Redesigning a nanobody against a bacterial CYTH domain protein

The target is a bacterial CYTH domain-containing protein: MAVEIERKWLVPGPLPGIVAAVAAEPIEQGYLVIAEDGSEARLRRKSGRPVLTVKSAGTLTRQETEIDLSEDQYAALWPATAGRRLTKDRHRLPDGIDVDVYTGALAGLIVAEVEFASESDADAFTAPDWFGTDVTADLAYKNHRLATRGRPDGA

The binder starts as this nanobody: QVQLVESGGGLVQAGGSLRLSCAASGRTSGILLMAWFRQAPGKEREFVAAVLRSGYASYADSVKGRFTISRDNAKNTVFLQMNSLKPEDTAVYYCAAIGVSRYGGKLKASLYWGQGTQVTVSS

The two are predicted to dock like this:
């Protein structure tokens, strides 16, 4: 039930050695429904486990709900996400920093994500020198936009 | 604990229209999303359309602009209006529903399937 507070940065150069040394975790995700009112239904393999995430608007839709799926359920639903998918390899660093190296159609994109316990912590955070542009407020870098529209800038 | 029954399939000439219905019965209060899939002989089951309880829908590219999914929450029924039908739309059409229930403070999904209804589009 915690509020998710997250900032994102582009990572423009090659991965630093400290990041490259961390074993990557493959992530795949795809969207069943993306609504203009903020509702979405998304499939993701999270830490090897398939999950359905449902987020909707209004009183009942102000909650983000994660629902565990069986492998059979995931396989049956995955075809429904065709054309609205992305893949990435996640390098998990100390201090809550995740570095996502996108793959497939999004290859060349690297995003650092940092989760915070409060807005004060987020405001006080000093990004490492190898972080590039802060894209937290740039909607083109939302994952559902990346999955449907690709990279905002050309390769 | 949820049963789905499709109806409305049949034989139609290319360019024609059909309307499929899927009625849900049983423990329907937890149904979050309803969908249509289809399976042609010798092919894998493929996604057609899905609709949330809110009425917002998503479609496969192959049917976008020709098919419309809709949902009557009071009757626990989903519909698929299929227009401008093509021979490649020939398939068994399956209704699906995702139900959610709470067990021990955790939410669990159930995926229900109907028995299917045949749609045949002749040229």
């Amino acid at each position: 039930m915690a509020v998710e507070i997250e900032r994102k940065w582009l990572v423009p150069g090659p991965l630093p050695g400290i990041v490259a040394a961390v074993a990557a975790e493959p992530i795949e995700q795809g969207y069943l429904v993306i609504a203009e009112d903020g509702s979405e239904a998304r499939l993701r393999r999270k830490s090897g486990r398939p999950v359905l995430t449902v987020k909707s608007a209004g009183t009942l839709t102000r909650q983000e709900t994660e629902i565990d799926l069986s492998e059979d359920q995931y396989a049956a639903l995955w075809p429904a996400t065709a054309g609205r998918r992305l893949t990435k390899d996640r390098h998990r660093l100390p201090d809550g920093i995740d570095v996502d190296v996108y793959t497939g159609a999004l290859a060349g994109l690297i995003v650092a994500e940092v989760e915070f316990a409060s807005e004060s912590d987020a405001d006080a955070f000093t990004a490492p020198d190898w972080f590039g542009t802060d894209v937290t407020a740039d909607l083109a870098y939302k994952n559902h936009r990346l999955a449907t529209r690709g990279r905002p800038d050309g390769a | 604990q949820v049963q789905l029954v499709e109806s409305g399939g049949g034989l139609v000439q290319a360019g024609g229209s059909l309307r499929l219905s899927c009625a849900a019965s049983g423990r329907t209060s937890g149904i979050l999303l309803m969908a249509w899939f289809r399976q042609a002989p010798g092919k894998e089951r493929e996604f057609v359309a899905a609709v949330l309880r809110s009425g917002y829908a998503s479609y496969a590219d192959s049917v976008k602009g020709r098919f419309t999914i809709s949902r009557d929450n009071a009757k626990n029924t989903v519909f698929l209006q299929m227009n401008s039908l093509k021979p490649e739309d020939t398939a068994v059409y399956y209704c699906a529903a995702i139900g959610v229930s709470r067990y021990g403070g955790k939410l669990k999904a159930s995926l229900y399937w109907g028995q299917g209804t045949q749609v045949t589009v002749s040229s």

Residues are numbered sequentially along each chain, not by an antibody scheme. The target site combines strands and a helical stretch. Leu32, Val33, Leu52, Val54 and Ile67 on the strands, with Leu77 and Ala80 on the helix, offer nonpolar surface, while Glu40, Arg49, Asp68, Gln73 and Arg84 add polar and charged groups.

All structures and outcomes here are computed, with a predicted interface score standing in for experiment. Each variant makes replacements in the baseline, the best binder so far.

1. Ser58Asp changes a CDR2 serine that hydrogen-bonds to the backbone of target Leu32 and rests against target Val33. The variant is superior by the score. Asp58 forms a salt bridge with target Arg84, and this pairing of opposite charges probably explains the gain. The replacement enters the baseline.

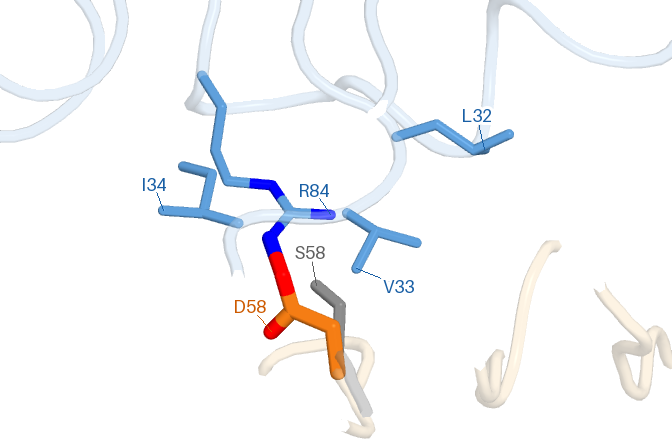
Ser58Asp, with the old side chain gray, the new one orange, and target Leu32, Val33, Ile34 and Arg84 blue. Only one of the repeated predictions is pictured each time, with dashes for its possible hydrogen bonds; some don't hold up in repeat predictions, and the text doesn't count them.

2. Tyr56Arg and Leu111Pro alter a CDR2 contact with target Ala35 and a CDR3 contact with target Gln73 and Leu77. Predicted binding is far weaker, and the baseline stays. No reliable pose emerges. Proline may distort CDR3 while removing leucine's packing against the helix, but neither replacement is tested alone.

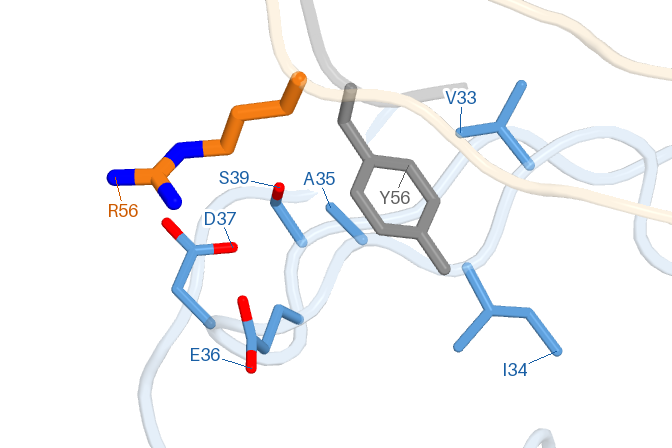
Tyr56Arg near target Ala35, Glu36 and Asp37.

3. Lys108Arg and Ser110Asn change CDR3 residues that only graze the target, the first at Ile67 and Asp68, the second at Gln73. The pair is inferior by the score and is dropped. The new side chains make the same marginal contacts, which leaves the loss unexplained.

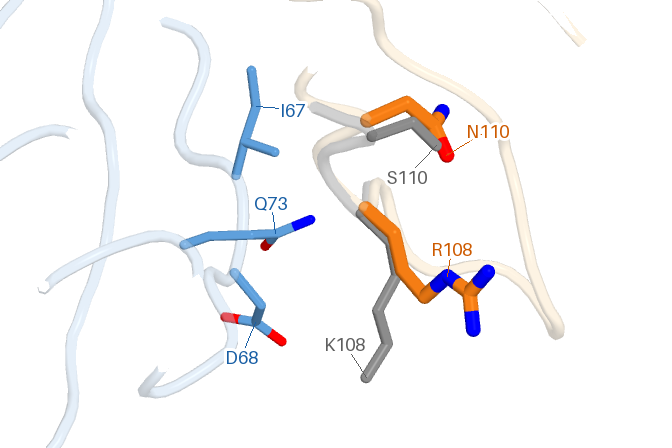
Lys108Arg and Ser110Asn beside target Ile67, Asp68 and Gln73.

4. Tyr56Val shortens the residue on target Ala35, while Leu107Phe enlarges a CDR3 leucine that lies on target Ile67 and shares a backbone hydrogen bond with target Asp68. Predicted binding is weaker, so neither is kept. Those contacts all survive, and Phe107 also reaches target Thr65. The contacts give no clear cause, but they show that touching more of the target need not help.

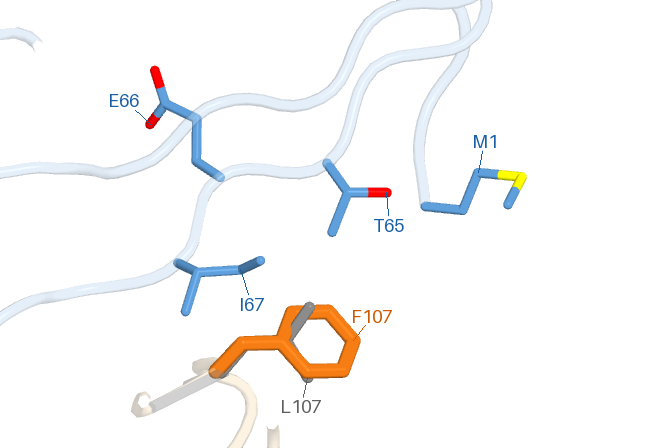
Leu107Phe with target Thr65, Glu66 and Ile67.

5. Leu52Ile reshapes the CDR2 side chain on target Val33, and Leu111Asp puts an acid where leucine meets target Gln73 and Leu77. This variant is far inferior by the score and is discarded. It cannot be placed on the target with confidence. A charge beside target Leu77 could be costly, though either replacement might be responsible.

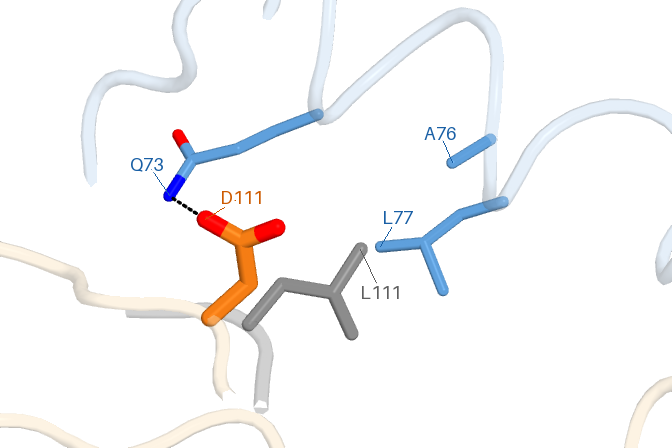
Leu111Asp facing target Gln73, Ala76 and Leu77.

6. Leu52Ile now comes alone, at the same contact with target Val33. Predicted binding is far weaker, with no dependable pose, and leucine stays. Isoleucine is similarly hydrophobic but branches closer to the backbone, so shape is the likely problem. This replacement could account for the previous result without any effect from Asp111.

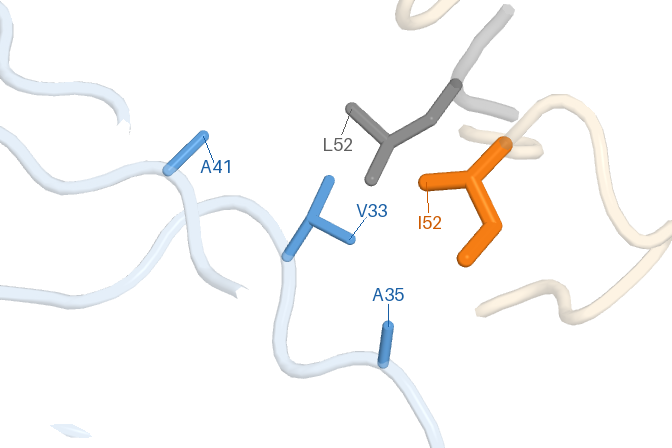
Leu52Ile near target Val33, Ala35 and Ala41.

7. Leu32Asp, Leu52Met and Ile98Tyr change one residue in each CDR. Binder Leu32 touches target Val54, binder Leu52 touches target Val33, and binder Ile98 sits against target Leu52 and Leu77. By the score the trio is far inferior, and it is set aside. Its placement is uncertain. An acid on nonpolar surface or a bulky ring at position 98 could each interfere, but the three effects cannot be separated.

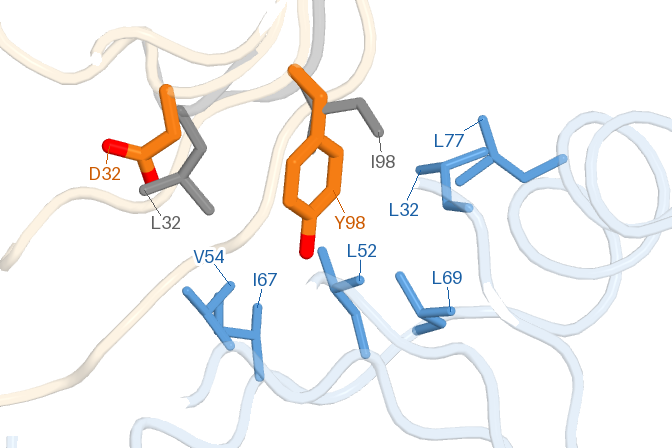
Ile98Tyr and Leu32Asp, overlaid on the baseline pose, with target Leu52, Val54 and Leu77.

8. Leu107Ile and Lys108Thr alter neighbors along target Ile67 and Asp68, where the leucine packs and makes its backbone bond and the lysine hardly makes contact. Predicted binding is much weaker, and the baseline holds. No trustworthy pose results. Both new residues branch at the beta carbon, which may disturb this stretch of CDR3.

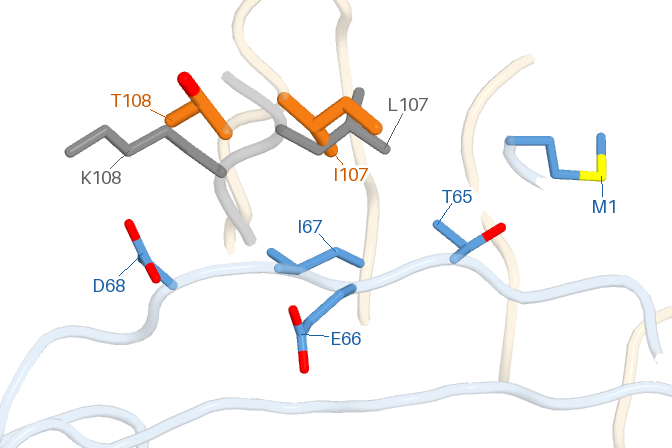
Leu107Ile and Lys108Thr along target Thr65 to Asp68.

9. Leu33Asp and Leu52Glu put acids in place of a CDR1 leucine on target Leu32 and the CDR2 leucine on target Val33. The result is far inferior by the score and is not kept. The binding geometry is unresolved. Taking charged groups out of water to face nonpolar side chains is a plausible penalty.

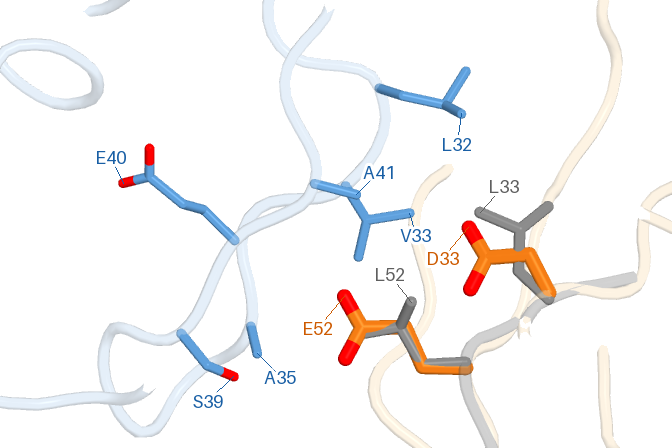
Leu33Asp and Leu52Glu, overlaid on the baseline pose, near target Leu32, Val33 and Glu40.

10. Leu52Ile and Leu111Ile swap two leucines for their isomer, one on target Val33, the other on target Gln73 and Leu77. Predicted binding is far weaker, no reliable pose appears, and both leucines remain. Since Leu52Ile does this by itself, the variant says little about Ile111.

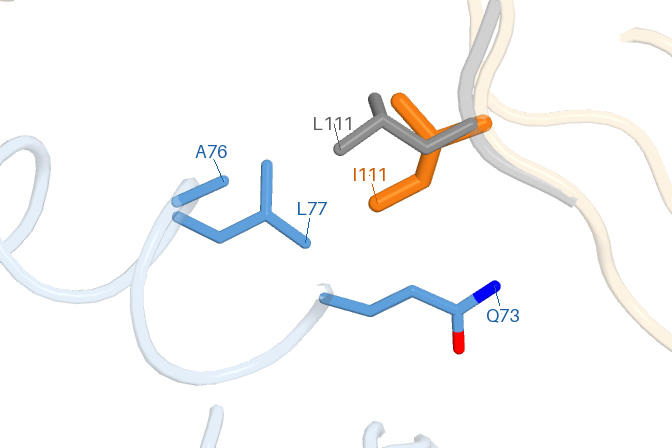
Leu111Ile, overlaid on the baseline pose, beside target Gln73, Ala76 and Leu77.

11. Leu33Lys and Leu52Pro replace the leucines covering target Leu32 and Val33. The score rates the variant far inferior, and it is dropped. With no credible pose to inspect, one can only infer that lysine's charge suits this patch poorly, or that proline bends CDR2.

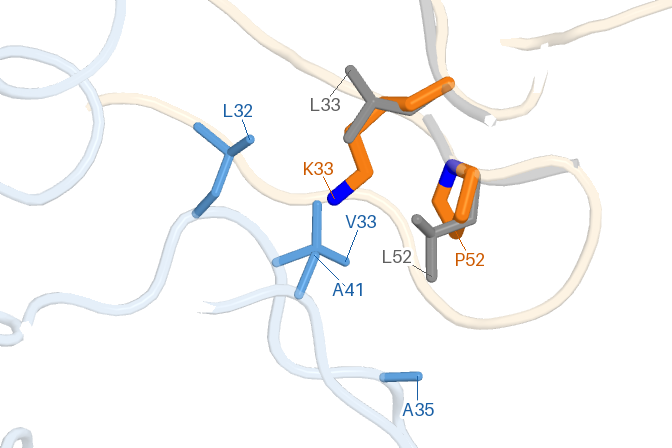
Leu33Lys and Leu52Pro, overlaid on the baseline pose, with target Leu32 and Val33.

12. Leu107Ile is made alone, at the residue that lies on target Ile67 and bonds to the backbone of target Asp68. Predicted binding is far weaker, so Leu107 stays. The complex is no longer modelled with confidence, and this replacement would suffice to explain variant 8. Branching next to the main chain may hinder the backbone pairing.

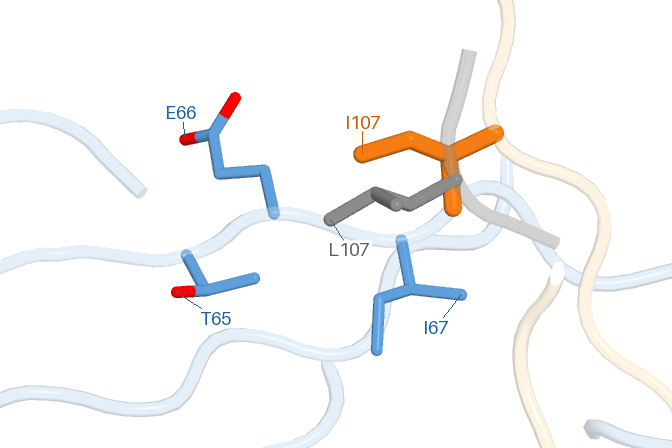
Leu107Ile against target Thr65, Glu66 and Ile67.

13. Leu33Ala trims the side chain on target Leu32, and Leu52Asp adds a charge at the contact with target Val33. The variant is far inferior by the score, leaving the baseline unchanged. It has no well-defined pose. Lost nonpolar packing is a likely cause, although position 33 is never changed apart from position 52.

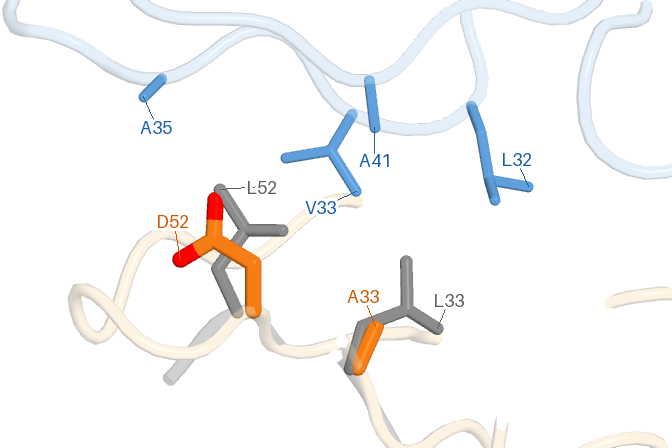
Leu33Ala and Leu52Asp, overlaid on the baseline pose, near target Leu32 and Val33.

14. Leu52Phe brings a ring to the contact with target Val33, and Tyr56Arg replaces the tyrosine on target Ala35. Predicted binding is stronger, and both enter the baseline. Phe52 keeps target Val33 and extends to Glu40 and Ala41, while Arg56 packs against target Asp37 and forms a salt bridge with it. Elsewhere, binder Leu33 gains contact with target Val33, and the backbone of binder Tyr59 hydrogen-bonds to target Arg84. Either replacement could supply the gain. Like leucine, phenylalanine is nonpolar and unbranched at the beta carbon, which may be why it fits. Arginine's acceptance here also casts suspicion on the proline in variant 2.

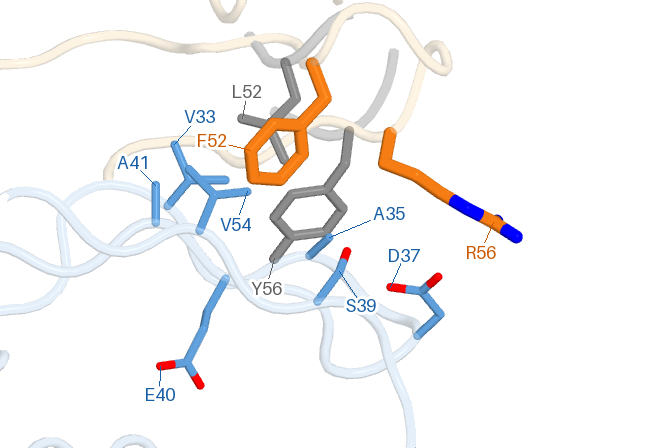
Leu52Phe and Tyr56Arg with target Val33, Asp37, Glu40 and Ala41.

15. Leu32Asn puts an amide in place of the CDR1 leucine that touches target Val54. It is far inferior by the score and is rejected. No convincing pose is found. Asparagine is not much smaller than leucine, so its polarity near target Val54 is the likelier difficulty.

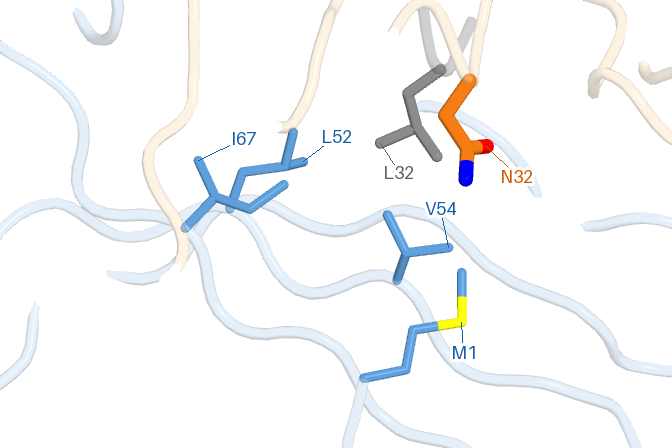
Leu32Asn among target Leu52, Val54 and Ile67.

16. Arg56Gly removes the side chain paired with target Asp37, and Lys106Arg changes a CDR3 lysine lying near the like charge of target Arg49. The variant is superior by the score and becomes the baseline. Gly56 only brushes target Ala35. Arg106 remains close to target Arg49 but gains a salt bridge with target Asp68. The new bridge may outweigh the lost one, or glycine may relax CDR2; the pair does not distinguish these explanations.

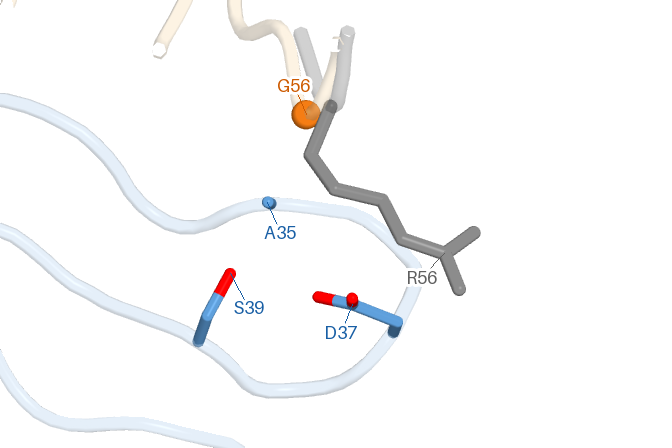
Arg56Gly near target Ala35, Asp37 and Ser39.

17. Leu32Val, Ala50Gly and Phe52Leu make three binder residues smaller. Beforehand, Leu32 meets target Val54, Ala50 grazes target Val33, and Phe52 covers target Val33, Glu40, Ala41 and Val54. Predicted binding is stronger, and all three are carried forward. Val32 only skims target Ile67, Gly50 still has little contact with target Val33, and binder Leu52 rests on target Val33, Ser39 and Glu40. Binder Leu33 loses its contact with target Val33. Reduced packing does not readily explain a gain, though smaller residues might let the loops settle more comfortably.

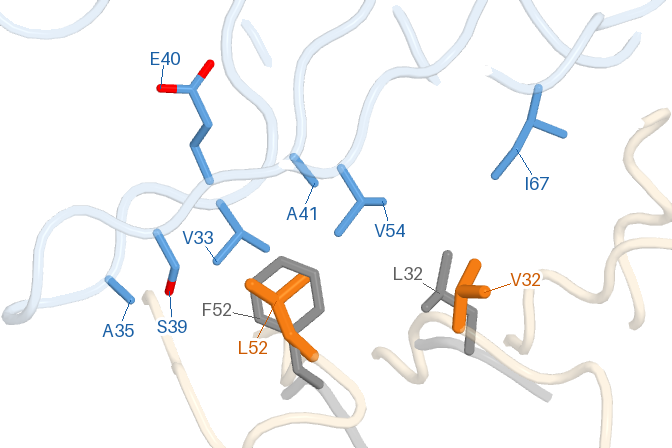
Phe52Leu and Leu32Val with target Val33, Ser39, Glu40, Val54 and Ile67.

18. Gly50Ile adds bulk where glycine scarcely reaches target Val33, and Val100Ile lengthens a CDR3 residue on target Ile67. The pair is inferior by the score and is not adopted. Ile100 keeps the same partner, and Ile50 packs against target Leu32 and Val33. However, binder Phe47 loses target Leu32, and binder Leu52 loses target Ser39 and Glu40. Ile50 may be crowding its neighbors, although its effect is not isolated.

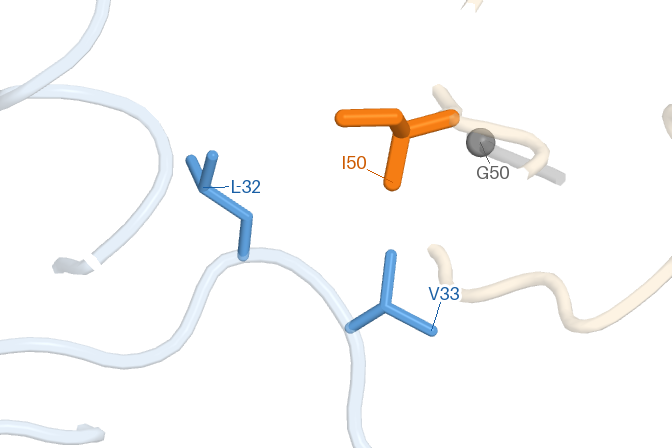
Gly50Ile against target Leu32 and Val33.

The best design overall is variant 17, which differs from the start by Leu32Val, Ala50Gly, Tyr56Gly, Ser58Asp and Lys106Arg. Its interface is modelled with confidence, and its predicted binding is far stronger than that of the starting nanobody.

Its sequence is: QVQLVESGGGLVQAGGSLRLSCAASGRTSGIVLMAWFRQAPGKEREFVAGVLRSGGADYADSVKGRFTISRDNAKNTVFLQMNSLKPEDTAVYYCAAIGVSRYGGRLKASLYWGQGTQVTVSS

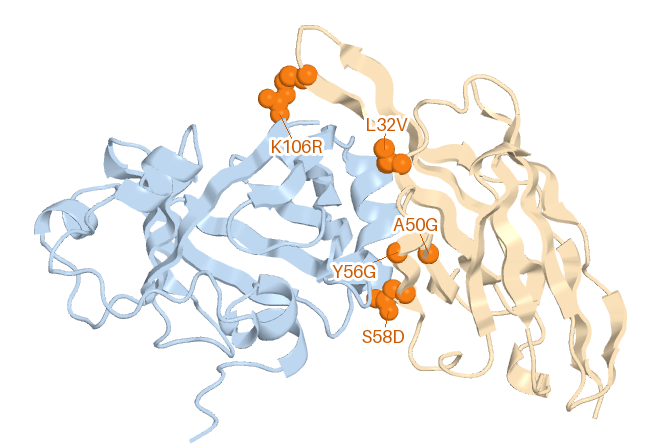
The final complex, with the target pale blue, the binder pale orange and side chains that differ from the start as orange spheres.

Against this target, the predictions favor a nonpolar core supported by salt bridges. Binder Leu33 and Phe47 cover target Leu32, and binder Leu52 covers target Val33. In CDR3, Ile98 and Leu111 meet target Leu77, Val100 and Leu107 meet target Ile67, and the backbones of Leu107 and Ala109 pair with that of target Asp68. An aspartate at binder position 58, facing target Arg84, is the one gain traced to a single replacement. Arginine at 106, reaching target Asp68, is favored as part of a pair.

Side-chain shape appears to matter as much as hydrophobicity. The predictions favor leucine or phenylalanine at binder position 52, leucine at 107, a nonpolar residue such as valine or leucine at 32, and probably a small residue at 50, while position 56 can do without a side chain. They argue most clearly against isoleucine at 52 or 107 and asparagine at 32. Charges and prolines at the core positions also look unfavorable, though that evidence comes only from combined replacements.